# Tuning a minibinder against a Mogibacterium DNA repair methyltransferase

Target, methylated-DNA--protein-cysteine methyltransferase from Mogibacterium (possibly one domain of it): METVIYDTGIIGKLKIKGNQKEIREIAFLRDPFPSVFFEGSGLSAVEGPAYTRNNLNCAEVAPVLKKACRQIQEYLEEEREEFTFPIRMEGTRFQEEVWCAMLDIPYGETRTYREIAEAAGSPKAWRAVGIAANHNRLPLVIPCHRVIGSRGRLTGYNGGLDIKEKLLTIESHRTMQKQLEE

Starting 67-residue minibinder: QSEYDRLRRVMRRVYFEYRRVHGEDAPPSARAFLFDGDDDDDDDDEDEDFWLELINFAIDNGMDLSV

A model of the two together, with the target as the first chain:
């Protein structure tokens, strides 16, 4: 298992974990202030240097981690709608059914928690879908940001609501630009 | 079934902490789901909004949502 800290700029730093074959975790690193690191007591919590687009090729990590960083950057710059790096999801049977249903949400579209519950084969379990979305270890790739409340309420996002809003704005803006070019 | 009972237990703890902090009661249908069993299939958008607010509260306060 290897880890890369990647500074995206607009959604801050990501901690990306994987092995030689597949990405297994993406986590948002929330700073109270930009570029602030702190050390925990006991075992070190120092996360090492953050890479950017300019120095990623120098990182001593598996190519799949570099591919993930590049594709995430392309997505954030509205140059990519789909990811092609391999992932491994691990969860309960229900969690994986929910996450697979989320994967079917097209770029630029949204679904309600009730719609995901139905798609996952458990139409009465919409409350549990909200919890399963919170346990998503692969945000961005498994698009839990595309799941919203029936009245449009944004909620249940591990990176925080500000990031969820930014991701939806990115997708809406690219979708609108493509329609104007037609 | 028993997964719903676990969900209710987890979310009751979130609700009690939410109520301690904010002083707000759950809507009647949300209270019925949390405390009276799983017989109600609520279609109320206010219940959905409250449920989602509890999830946000739990996330913001680092509460464990394991079911």
């Amino acid at each position: 298992m290897e880890t890369v800290i990647y500074d995206t700029g607009i959604i801050g730093k990501l901690k990306i974990k994987g092995n030689q074959k597949e990405i297994r975790e993406i986590a948002f690193l929330r700073d109270p202030f930009p570029s602030v690191f702190f050390e925990g007591s006991g075992l070190s919590a120092v996360e090492g240097p953050a890479y950017t687009r300019n120095n990623l090729n120098c990182a001593e990590v598996a190519p799949v981690l570099k591919k993930a960083c590049r594709q995430i950057q392309e997505y954030l710059e509205e140059e990519r709608e789909e990811f092609t790096f391999p992932i491994r999801m691990e969860g309960t049977r229900f969690q994986e059914e929910v996450w697979c249903a989320m994967l079917d949400i097209p770029y630029g579209e949204t679904r309600t928690y009730r719609e995901i519950a139905e798609a996952a084969g458990s139409p009465k379990a919409w409350r549990a879908v909200g919890i399963a979305a919170n346990h998503n270890r692969l945000p961005l790739v498994i698009p839990c940001h595309r799941v919203i409340g029936s009245r449009g309420r944004l909620t249940g996002y591990n990176g925080g609501l500000d990031i969820k809003e930014k991701l939806l704005t990115i997708e809406s803006h690219r979708t609108m630009q493509k329609q104007l070019e037609e | 079934q028993s997964e719903y009972d676990r969900l209710r237990r987890v979310m009751r703890r979130v609700y009690f902490e939410y109520r301690r902090v904010h002083g707000e009661d759950a809507p009647p249908s949300a209270r019925a789901f949390l405390f009276d069993g799983d017989d109600d299939d609520d279609d109320d958008d206010e219940d959905e909004d409250f449920w989602l607010e509890l999830i946000n509260f739990a996330i913001d306060n680092g509460m464990d949502l394991s079911v």

The site combined helical target residues (F94, Y113, R114, W126, R127, A128, G130, I131, N134, H135) with loops carrying K124, A125, G149 to R151 and R153 to G156. The binder initially met it mainly through helix 3, along with helix 1, F33 in helix 2 and loop residues. All structures here are computer models, and every outcome is a prediction from them rather than a measurement.

## 1. E48→F + D49→Y + I59→Y + S66→T

Predicted affinity fell with E48→F + D49→Y + I59→Y + S66→T, so the starting design remained the current lead. In helix 3, E48 and D49 had formed salt bridges with target R114 and R151, and I59 had rested against target N134 and G156. Loop residue S66 had grazed target H135. Losing the charge pairs may have hurt, but the candidate could not be placed reliably.

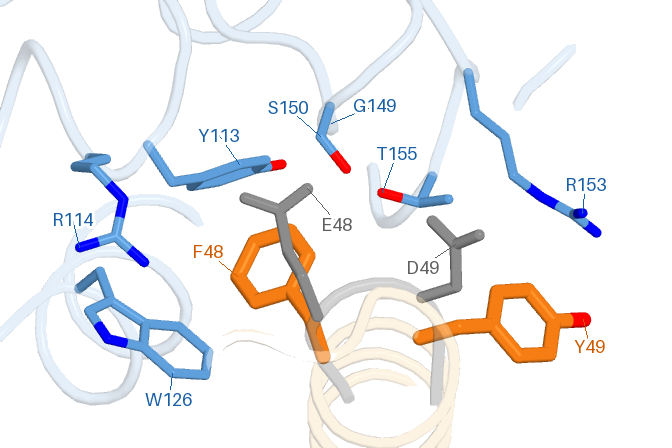
E48→F + D49→Y near target R114, W126, S150 and R153, with old side chains gray, new ones orange and target residues blue. The close-ups each come from a single predicted structure, whose polar contacts are dashed; the discussion ignores those that don't recur across predictions.

## 2. M11→T + L65→A

M11→T + L65→A weakened the modelled interaction and was dropped. In helix 1, T11 made closer contact with target I131 than methionine had. Shortening loop residue L65 traded its packing against target I131 and N134 for a backbone hydrogen bond to target H135. Binder I55 also left target I131, so poorer coverage of that hydrophobic side chain may have contributed.

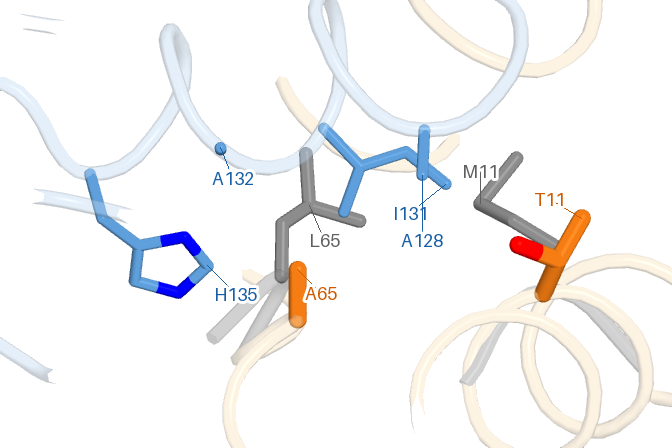
L65→A + M11→T near target I131 and H135, with the old binder laid onto the new pose.

## 3. I55→Y

With I55→Y, predicted affinity fell, and isoleucine stayed. The tyrosine in helix 3 still lay against target G130 and I131, but binder I59 lost contact with target G156. The ring was perhaps too bulky for the helix to sit as closely.

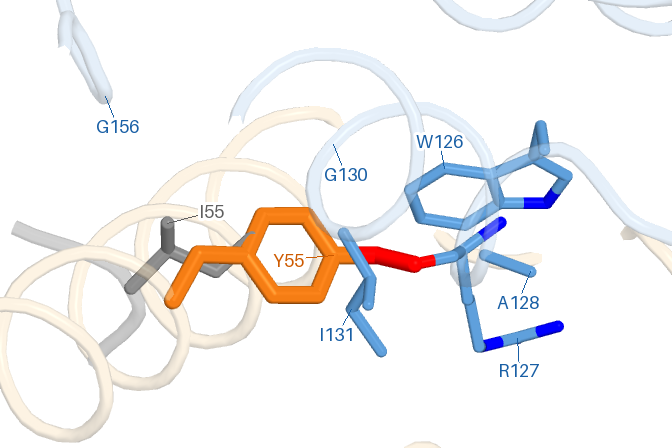
I55→Y beside target G130, I131 and G156.

## 4. D49→E

D49→E left predicted affinity about the same and was not adopted. The longer acid in helix 3 touched both target R151 and R153, moving its salt bridge from the former to the latter. Either arginine apparently served as a partner.

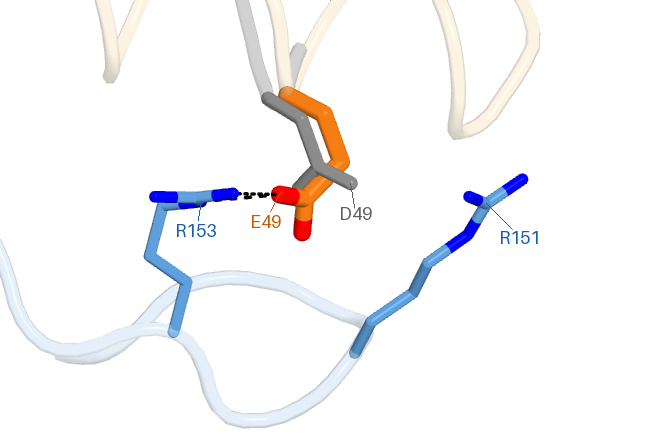
D49→E with target R151 and R153.

## 5. F33→M + I59→R

The modelled interaction got weaker with F33→M + I59→R, and neither was kept. Binder F33 had lain against target R127, and I59 against target N134 and G156. An added positive charge could be unwelcome at this arginine-rich site, but the binding arrangement was too uncertain to assign a cause.

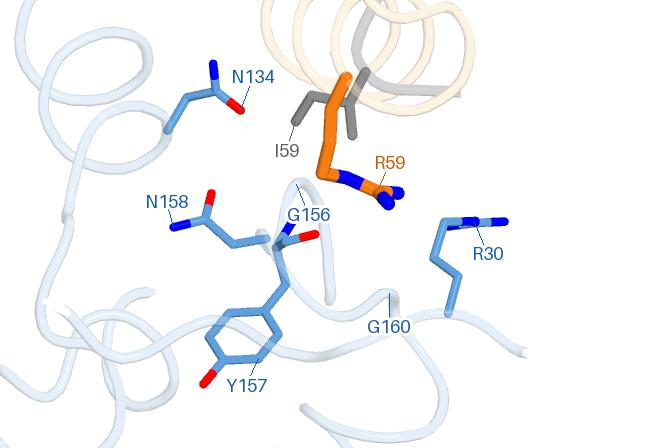
I59→R near target N134, G156 and Y157.

## 6. E48→Q + L65→Y

E48→Q + L65→Y lowered predicted affinity, leaving the current lead in place. Glutamine can hydrogen-bond but lacks the charge that paired binder E48 with target R114. Tyrosine added bulk where L65 had met target I131 and N134. No dependable model of the complex emerged, so the new contacts were unknown.

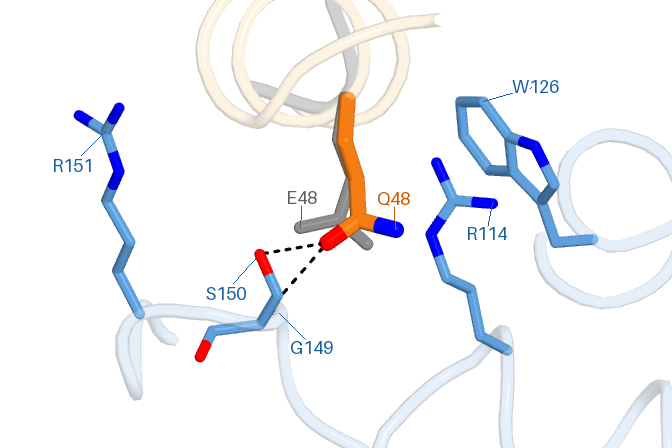
E48→Q near target R114, W126 and S150.

## 7. Y4→N

Y4→N raised predicted affinity, and this candidate became the current lead. Asparagine in helix 1 kept the hydrogen bond to the backbone of target K124 while giving up the ring's contact with target A125. Binder D41 also gained a hydrogen bond to target W126. A compact polar group may have made the K124 bond with less crowding.

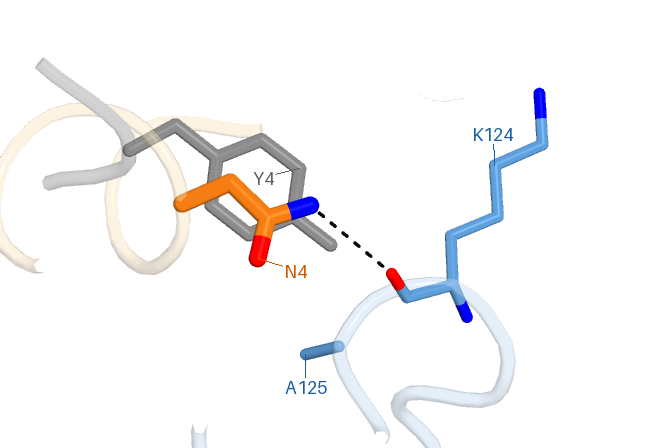
Y4→N beside target K124 and A125.

## 8. N4→I + D44→Y

Predicted affinity dropped with N4→I + D44→Y, and both were discarded. Isoleucine's side chain cannot hydrogen-bond, and it lost touch with target K124. Loop residue 44, previously just brushing target R114, now lay against it and target W126. Binder D41 and E48 lost their polar links to those same residues, suggesting that the ring displaced them. Binder E3 also left target F94.

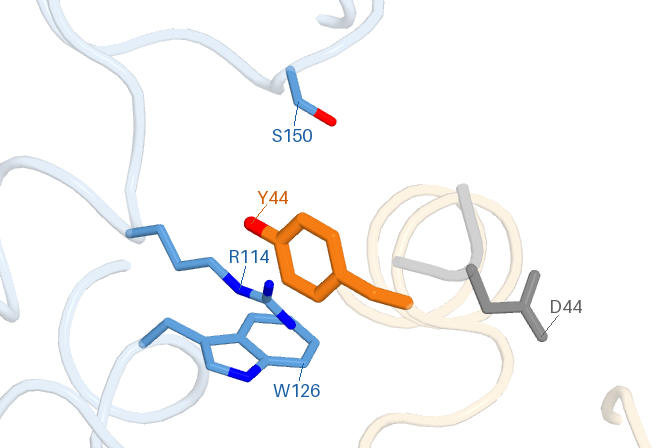
D44→Y near target R114, W126 and S150.

## 9. D38→N + D43→A + I55→L + N56→D

The modelled interaction got stronger with D38→N + D43→A + I55→L + N56→D, and all were carried forward. In helix 3, D56 preserved asparagine's contacts with target T155 and the G156 backbone and added a salt bridge to target R153. L55 kept target G130 but left I131.

In the loop, A43 gained a backbone hydrogen bond to target R114, while position 38 remained uninvolved. Binder D47 lost its salt bridge to target R127. The new charge pair plausibly helped, though no mutation was tested alone.

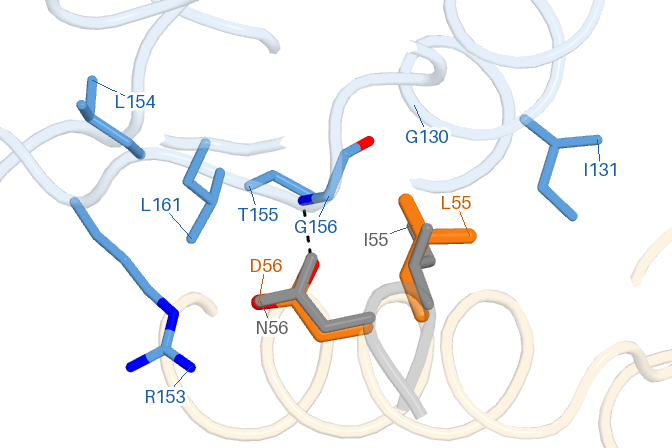
N56→D + I55→L near target G130, I131, R153, T155 and G156.

## 10. V67→Q

Predicted affinity barely moved with V67→Q, so valine stayed. Neither side chain at the binder's C-terminus held a lasting contact. Elsewhere, binder D41 reached target K124 and binder L65 slipped off target I131.

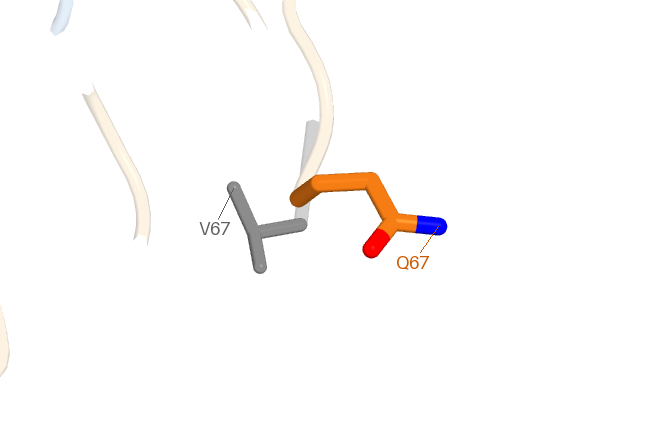
V67→Q, with no target residue close enough to be drawn.

## 11. E3→M + L7→V

E3→M + L7→V strengthened the modelled interaction and gave a new current lead. In helix 1, methionine kept glutamate's contact with target F94 and also reached target A128. The smaller V7 held target A128 and I131 but released R127. Binder V67 replaced L65 against target I131, and binder D49 gained contact with target R153. Methionine probably suited the nonpolar patch better than an acid, although the mutations arrived together.

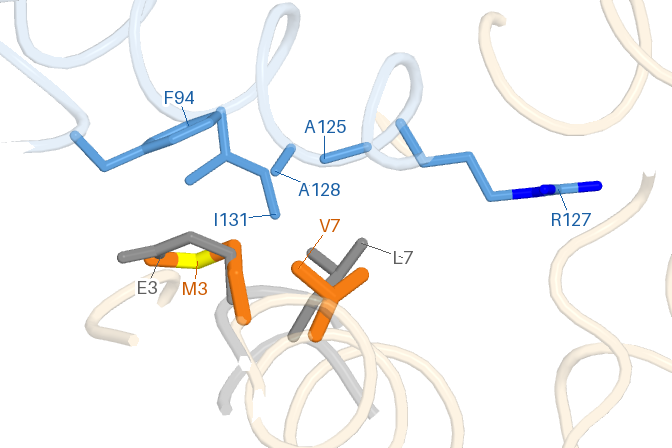
L7→V + E3→M near target F94, R127, A128 and I131.

## 12. E48→V

Predicted affinity fell with E48→V, which was rejected. Glutamate had paired with target R114, hydrogen-bonded to both the side chain and backbone of target S150, and rested against target W126 and G149. Valine kept only the W126 contact. Gains at binder W51 and L55 did not compensate, pointing to the value of the acid's polar network.

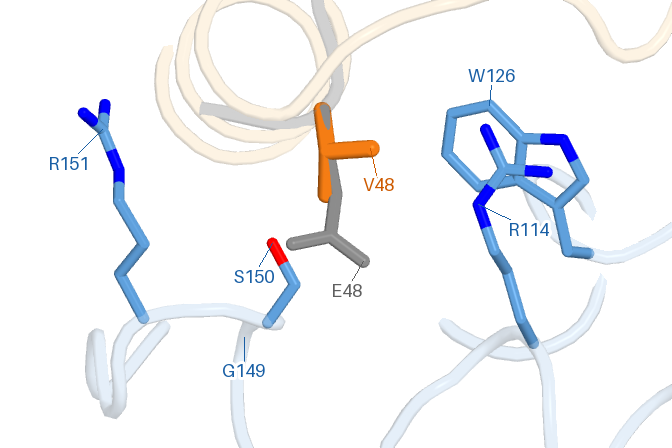
E48→V among target R114, W126, G149 and S150.

## 13. N4→E

N4→E made the modelled interaction weaker, so asparagine remained. The hydrogen bond to the target K124 backbone disappeared, and E4 found no lasting partner. Binder D41 formed a salt bridge with that lysine instead. Unlike a charged carboxylate, asparagine can donate a hydrogen bond, which may explain the preference.

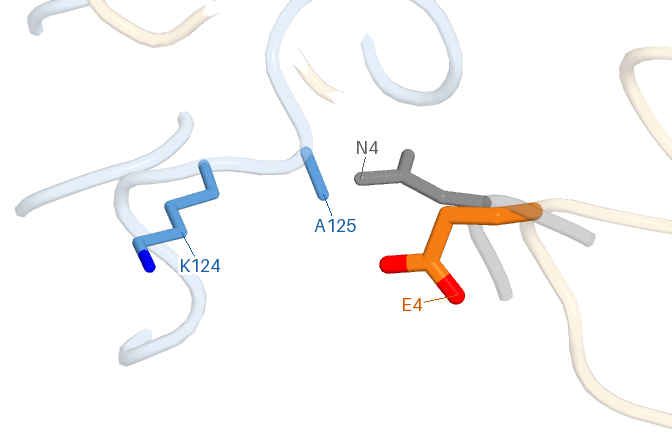
N4→E near target K124 and A125.

## 14. N4→Y + L52→H

Predicted affinity fell sharply with N4→Y + L52→H, and the current lead stood. Tyrosine touched target A125, this time without bonding to K124. In helix 3, H52 still met target Y113 and T155 but lost leucine's contact with R153 and its backbone bond to T155. Binder E48 also lost packing against target G149 and S150. Tyrosine had already trailed asparagine, and the polar histidine ring may have added a poor fit.

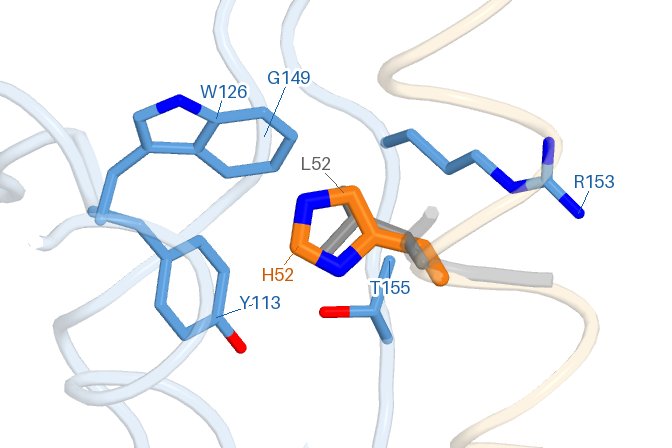
L52→H among target Y113, R153 and T155.

## 15. V7→L + D25→E

The modelled interaction weakened with V7→L + D25→E, and neither was retained. Leucine regained target R127 alongside A128 and I131, while loop position 25 stayed out of the interface. Binder D49 lost its packing against target R153. The result hinted at a preference for valine, but the contacts did not clearly explain it.

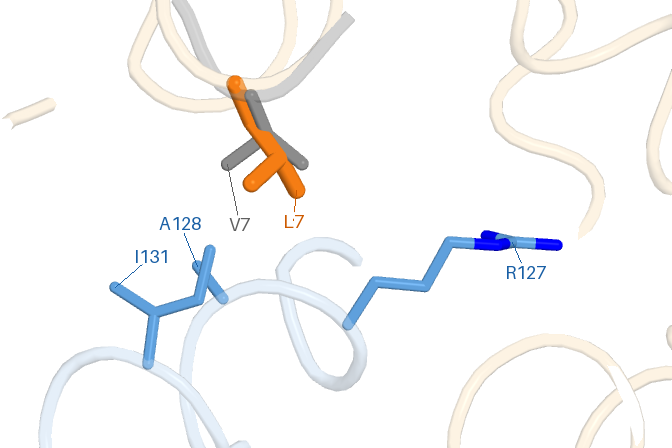
V7→L beside target R127, A128 and I131.

## 16. E48→L + D56→E

E48→L + D56→E caused a large fall in predicted affinity and was set aside. L48 touched target W126 and S150 but lost glutamate's polar bonds. E56 only grazed target L161, abandoning R153, T155 and G156. Keeping the charge apparently could not make up for the changed reach. New salt bridges from binder D45 and D47 did not rescue the candidate.

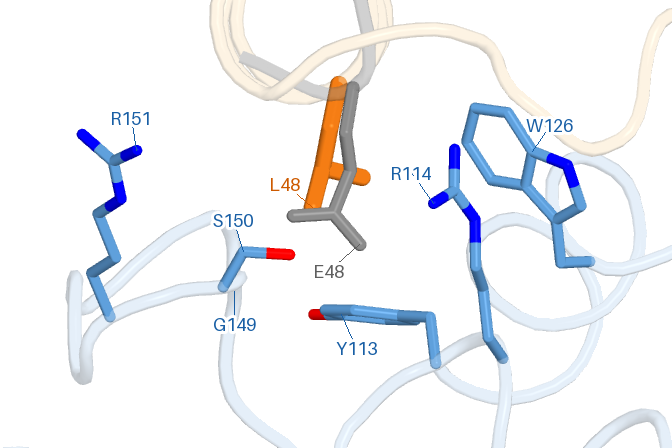
E48→L among target R114, W126, G149 and S150.

## 17. E46→Q

E46→Q made little difference to predicted affinity and was not carried forward. Both versions of this helix 3 residue only brushed target R151, so the charge probably contributed little.

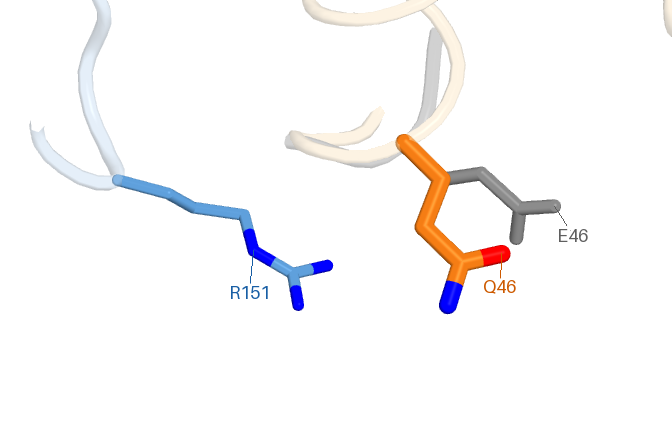
E46→Q near target R151.

## 18. M3→Y + D39→E + D56→T + L65→E

The modelled interaction got much weaker with M3→Y + D39→E + D56→T + L65→E, and none was kept. Y3 held target F94 but exchanged A128 for S122 and A125. T56 retained the bond to the target G156 backbone while losing R153 and T155. In the loops, position 39 still skimmed target K124, and position 65 still skimmed target I131 and H135. The losses at position 56 were a plausible cause, though not an isolated one.

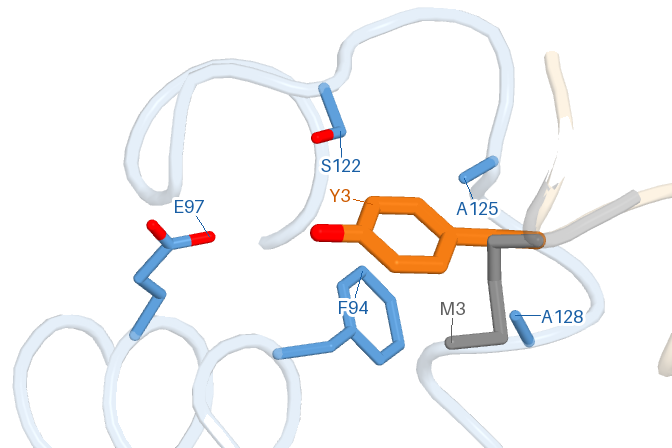
M3→Y near target F94, S122, A125 and A128.

## The resulting design

Candidate 11 was the best overall, with a confidently modelled interface and much higher predicted affinity than the start. It carried E3→M + Y4→N + L7→V + D38→N + D43→A + I55→L + N56→D.

Final sequence: QSMNDRVRRVMRRVYFEYRRVHGEDAPPSARAFLFDGNDDDDADDEDEDFWLELLDFAIDNGMDLSV

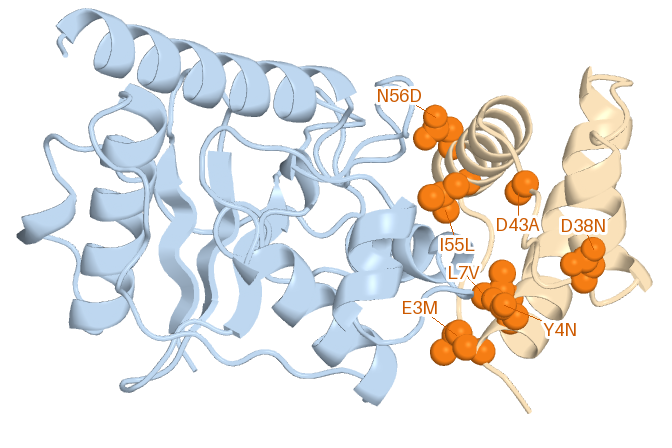
The final complex, target pale blue and binder pale orange, with side chains that differ from the start as orange spheres.

## What this target wants

The predictions favored precisely placed acids on binder helix 3: glutamate at 48 for target R114 and S150, aspartate at 56 for target R153, T155 and G156, and either acid at 49. Around them, binder L52, L55 and I59 supplied aliphatic packing. Binder W51 and F33 lay against target R127, though W51 was never varied and F33 never alone.

On helix 1, the models favored asparagine at 4 for the target K124 backbone, and M3 together with V7 over target F94, A128 and I131. Binder positions 46 and 67 each tolerated glutamine when tested.

The predictions argued against removing the acid at 48, placing tyrosine at 55, or using tyrosine or glutamate at 4. On evidence from combined mutations only, they also disfavored histidine at 52, glutamate or threonine at 56, and tyrosine or arginine at 59.